# A minibinder against a Streptomyces HNH protein

The starting design is a 74-residue minibinder that sits against an HNH endonuclease signature motif containing protein from Streptomyces. All structures and binding effects described here are computed rather than measured.

Target: MPAPSVTLYDYWQASEVPAPVLERFWSKVAEQENGCLTWQAQLSVGGYGVFCVRKPKKMYAHRFAYELLVGPIPDGLELDHLCRNRSCLNVCHLEPVTHAENRGRTPPKRHCPNGHEYTQENIRTWVKRDGVVSRACRECQHQRARAWRQRKRAVG

Starting design: MEELVKKLFEKAKELGFDLEKLAKSENKAYVQGIMEWLAQKIELSEEEFEIFDKKIDEVMEKFKELVKEYVENQ

The binder's third helix and the loop before it meet the target around Leu22, Glu23 and Trp26. That helix also reaches target Ser15, Leu68, Leu69 and Trp148, while the fourth lies against target His142 and Arg149. Every replacement is made in the binder, and each mutant is built on and compared with the incumbent, the best design so far.

## The binder's loops

Is Asn27→Gln predicted to improve affinity?

Prediction: No, affinity drops. Asn27 hydrogen-bonds to the backbone of target Val29, whereas glutamine only grazes that area. Its extra methylene probably carries the amide out of position.

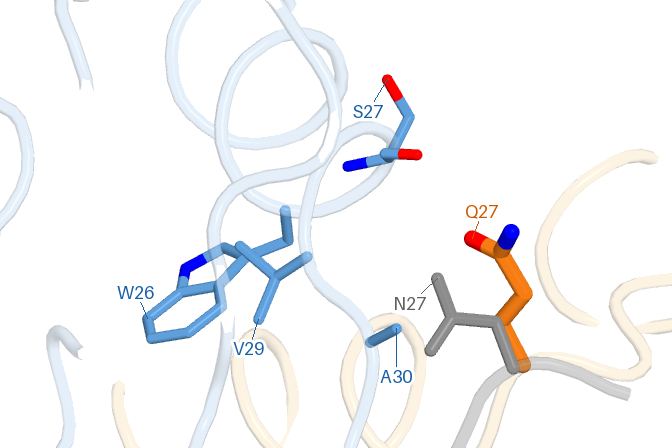
Asn27→Gln, with the old side chain gray, the new one orange, and target Trp26, Ser27, Val29 and Ala30 blue. The close-ups each come from a single predicted structure, whose polar contacts are dashed; the text counts only contacts that most of the models share.

Is Phe17→Val/Leu44→Phe expected to be favourable or unfavourable for binding?

Prediction: Strongly unfavourable. In the incumbent, Phe17 rests on target Ala19, Leu22 and Glu23, and the backbone of binder Leu44 hydrogen-bonds to target Arg153. The mutant has no reliable placement, and the two effects cannot be separated.

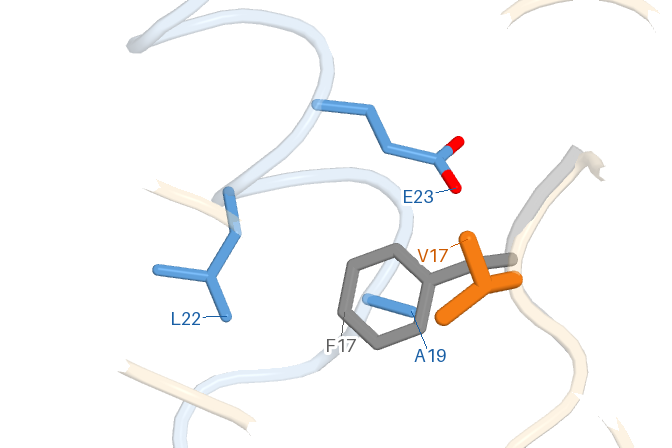
Phe17→Val beside target Ala19, Leu22 and Glu23.

Is the Phe17→Leu mutant predicted to bind more tightly than the incumbent?

Prediction: No, far less tightly. No dependable binding arrangement emerges. Leucine is still hydrophobic, so this patch on the target helix may need the breadth of a ring.

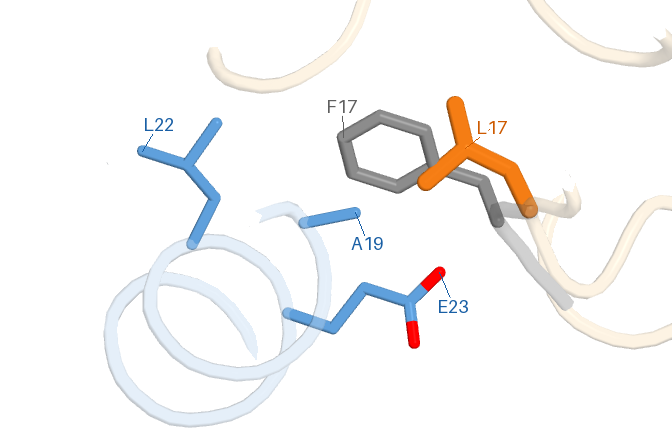
Phe17→Leu beside target Ala19, Leu22 and Glu23.

Does Phe17→Ala improve the computed affinity?

Prediction: No, affinity drops sharply. The binder's position becomes uncertain, plausibly because a methyl group leaves bare most of the surface that phenylalanine covers.

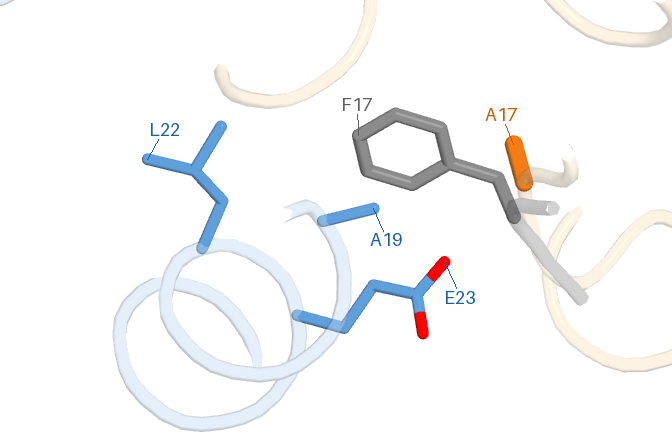
Phe17→Ala with target Ala19, Leu22 and Glu23.

## The third helix and its neighbours

Is Glu36→Pro favourable or unfavourable for modelled binding?

Prediction: Strongly unfavourable. Glu36 only brushes target Leu69, yet the mutant finds no convincing fit. Proline lacks the backbone NH used in helical hydrogen bonding, so it probably distorts the third helix.

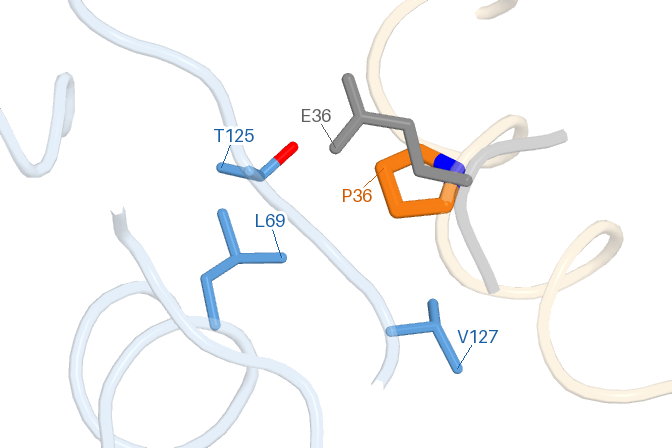
Glu36→Pro near target Leu69, Thr125 and Val127.

Is the Trp37→Ile mutant expected to bind more tightly than the incumbent?

Prediction: Yes, more tightly, and it becomes the incumbent. Isoleucine keeps the hydrophobic contact with target Leu22 and Leu68, but gives up target Ser15 and a hydrogen bond to the backbone of target Ala14. The binder shifts, and its Gln40 leaves target Trp148. These losses do not explain the gain.

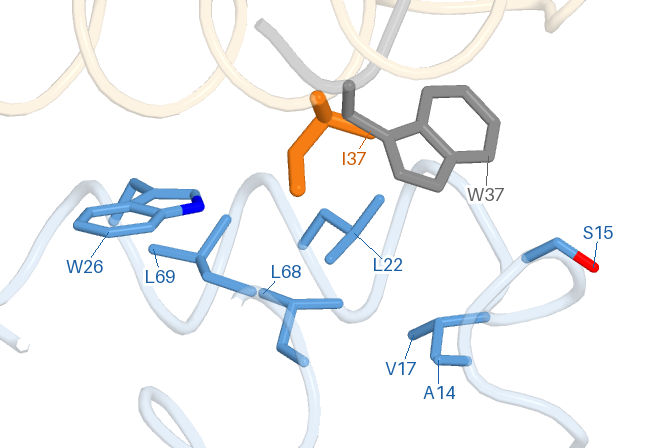
Trp37→Ile among target Ala14, Ser15, Leu22 and Leu68.

Does Ala29→Met/Gly33→Tyr improve predicted affinity?

Prediction: No, affinity falls steeply. Binder Ala29 nestles against target Val29 and Ala30, and binder Gly33 just meets target Trp26. The mutant cannot be placed reliably, suggesting that one or both larger side chains keep the helix from lying close.

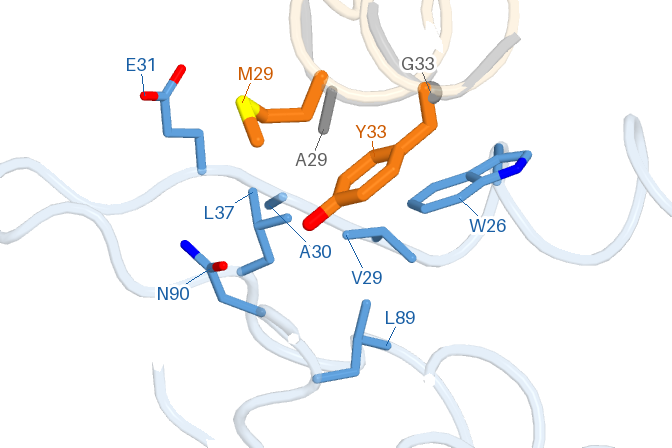
Ala29→Met/Gly33→Tyr laid onto the incumbent's pose, near target Trp26, Val29 and Ala30.

Is Gln40→Tyr/Phe49→Asn predicted to help or hinder binding?

Prediction: It hinders binding. The binder shifts, with Tyr40 touching target Ser15, Trp148, Arg149 and Lys152. Asn49 hydrogen-bonds to target Arg149, where the incumbent's Phe49 has no stable partner. Losing the hydrogen bond from Gln40 to the backbone of target Leu69 may outweigh these additions, though neither replacement is tested alone.

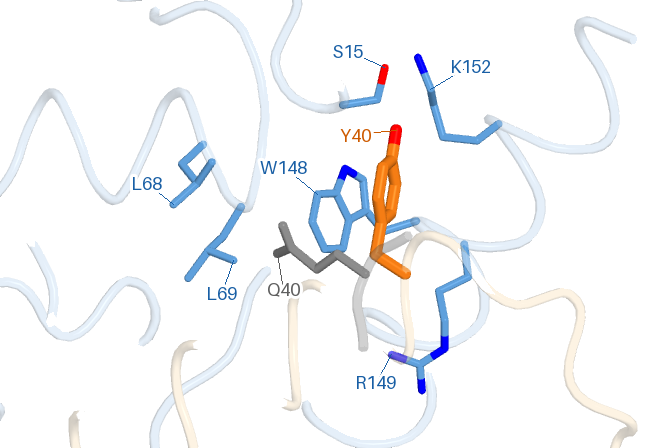
Gln40→Tyr with target Ser15, Leu69, Trp148, Arg149 and Lys152.

Is the Ile37→Tyr/Lys41→Gln mutant modelled as binding more tightly than the incumbent?

Prediction: Yes, more tightly, and both replacements carry forward. Tyr37 retains target Leu22 and Leu68, leans on target Ser15, and hydrogen-bonds to the target backbone at Ala14 and Ser15. A ring with a polar tip seems suited to this mixed surface. Gln41 still touches Ser15, but trades lysine's hydrogen bond there for one to target Trp148, while binder Gln40 settles against target Leu69. Either replacement could supply the gain.

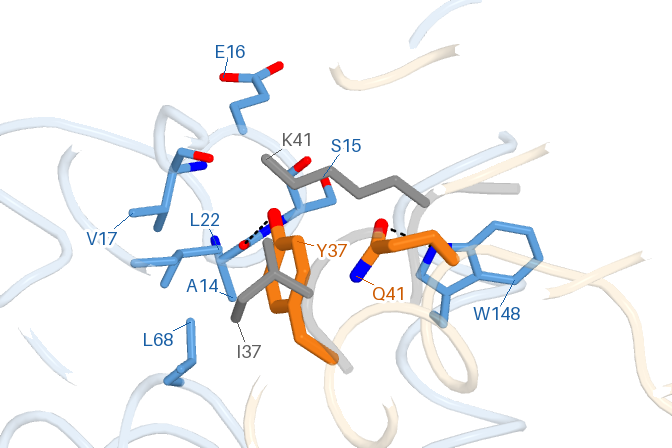
Ile37→Tyr/Lys41→Gln among target Ala14, Ser15, Leu22, Leu68 and Trp148.

Is Ile34→Trp expected to improve affinity?

Prediction: No, affinity drops greatly. Ile34 makes only light contact with target Glu23 and Trp26, and the mutant has no well-defined placement. Light contact need not mean spare room, and the indole is probably too bulky.

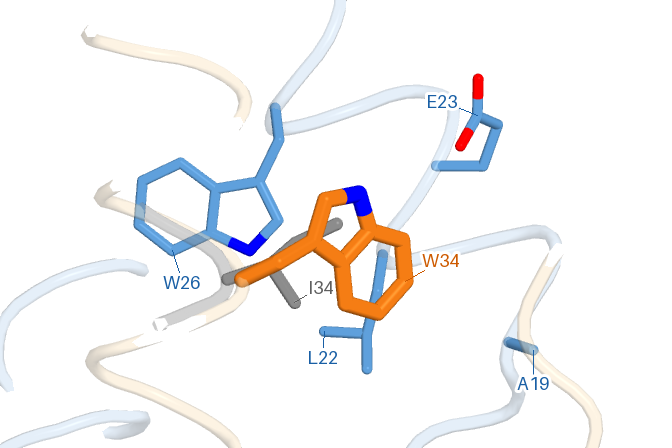
Ile34→Trp facing target Ala19, Leu22, Glu23 and Trp26.

## Across the interface, from the loop to the fourth helix

Is Asp18→Tyr favourable or unfavourable for computed binding?

Prediction: Strongly unfavourable. Asp18 hydrogen-bonds to target Glu23 through its backbone, as tyrosine could in principle, yet no credible complex emerges. The ring may crowd or reshape the loop.

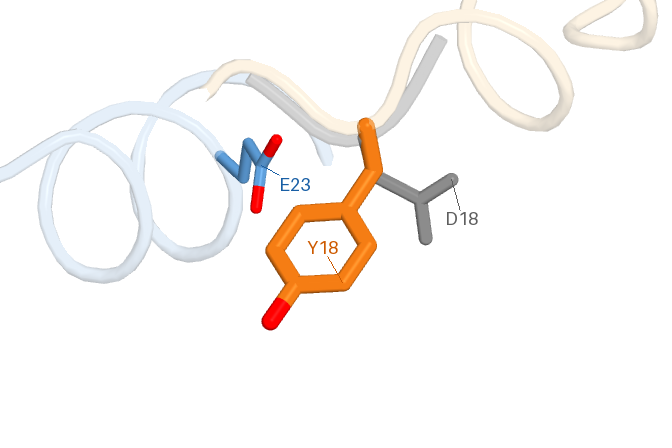
Asp18→Tyr laid onto the incumbent's pose, beside target Glu23.

Is the Tyr37→Asn/Asp53→Glu mutant predicted to bind more tightly than the incumbent?

Prediction: No, far less tightly. Its position on the target is unresolved. Asparagine is probably too small to span the target's leucines and backbone as Tyr37 does. Glutamate keeps the charge but could disturb the salt bridge that Asp53 now makes with target Arg124, so the cause remains open.

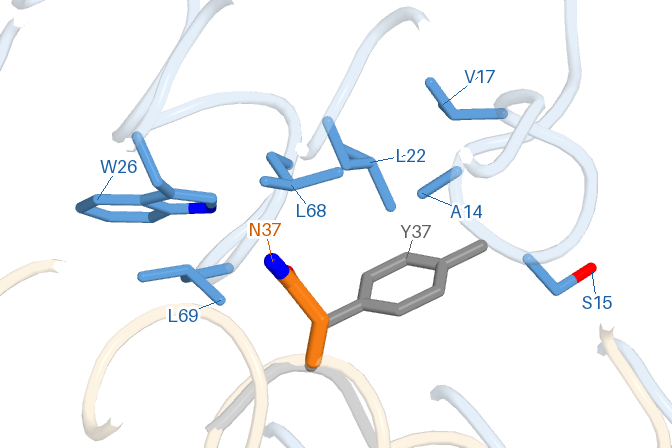
Tyr37→Asn laid onto the incumbent's pose, among target Ala14, Ser15, Leu22 and Leu68.

Does Asp18→Ala improve modelled affinity?

Prediction: No, affinity is about steady, and the incumbent stays. The backbone hydrogen bond to target Glu23 survives. The carboxylate therefore seems dispensable, which points to bulk as tyrosine's problem here.

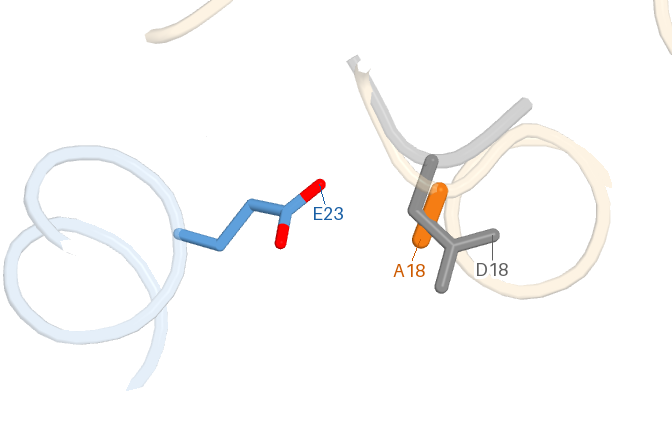
Asp18→Ala beside target Glu23.

Is Glu46→Gln expected to be favourable or unfavourable for binding?

Prediction: Neither; it looks neutral and is not kept. The binder shifts, but neither side chain holds a lasting contact with the target, so the charge at this fourth-helix position appears to matter little.

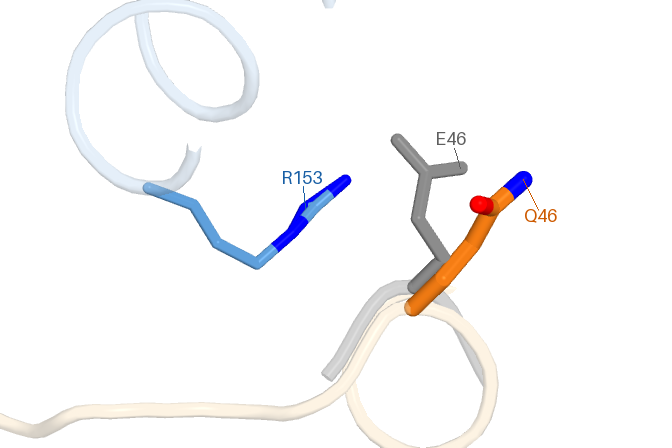
Glu46→Gln near target Arg153, with the old binder laid onto the new pose.

Built on the present incumbent, is a Phe17→Leu mutant predicted to bind more tightly?

Prediction: No, less tightly. Leucine reaches target Ala19 and Glu23 but misses Leu22. Binder Ile34 picks up that contact, while binder Tyr37 no longer rests against target Ser15. The penalty is milder than in the starting design, perhaps because the rest of this interface compensates better.

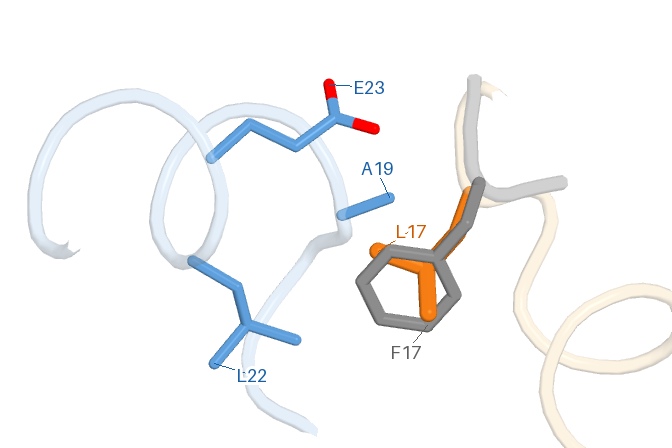
Phe17→Leu against target Ala19, Leu22 and Glu23.

Does Tyr37→Trp/Phe49→Lys improve predicted affinity?

Prediction: Yes, affinity improves, and both replacements are kept. Trp37 lies against target Ser15, Leu22 and Leu68, keeping the hydrogen bond to the target backbone at Ala14 but not at Ser15. Phe49 touches target His142 in the incumbent, whereas Lys49 has no regular partner. The binder shifts, bringing its Ile34 against target Glu23. Lysine may suit an exposed position better than phenylalanine, but its share of the gain is not isolated.

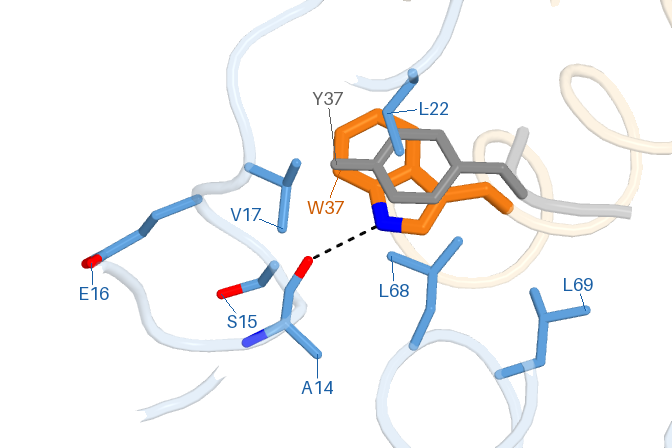
Tyr37→Trp among target Ala14, Ser15, Leu22 and Leu68.

## The whole interface

The Tyr37→Trp/Phe49→Lys mutant is the best design overall, with a confidently modelled interface and far better predicted binding than the start. Position 37 has returned to tryptophan, so the net change is just Lys41→Gln/Phe49→Lys.

Final design: MEELVKKLFEKAKELGFDLEKLAKSENKAYVQGIMEWLAQQIELSEEEKEIFDKKIDEVMEKFKELVKEYVENQ

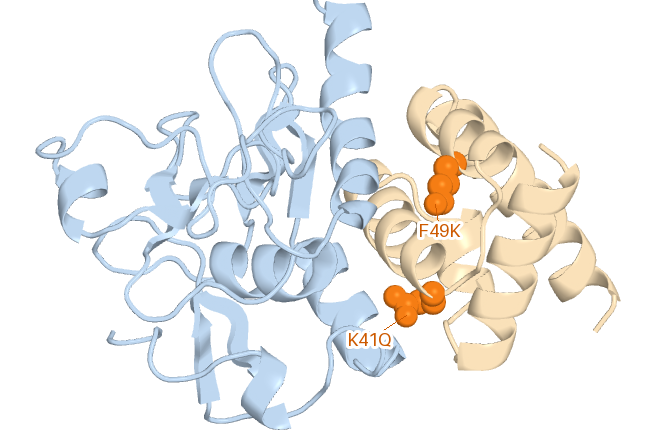
The final complex, with the target pale blue, the binder pale orange, and the side chains that differ from the start as orange spheres.

The predictions favour a binder that covers the hydrophobic surface around target Leu22 with phenylalanine at 17 and a substantial hydrophobic or aromatic side chain at 37. Isoleucine, tyrosine and tryptophan all serve at 37, and all reach target Leu68 too. Around this core, the favoured designs hydrogen-bond to the target backbone through binder Asn27 and Gln40, and lay binder Tyr30 along target Glu23, Trp26 and Ser27. Glutamine at 41 and lysine at 49 are favoured as a pair, while position 18 bonds through its backbone and accepts aspartate or alanine.

On the binder, the predictions argue against shrinking Phe17, lengthening Asn27, putting proline at 36 in the third helix, or placing large rings at 18 or 34. They also disfavour enlarging 29 and 33 together, where the helix appears to need a close approach to the target.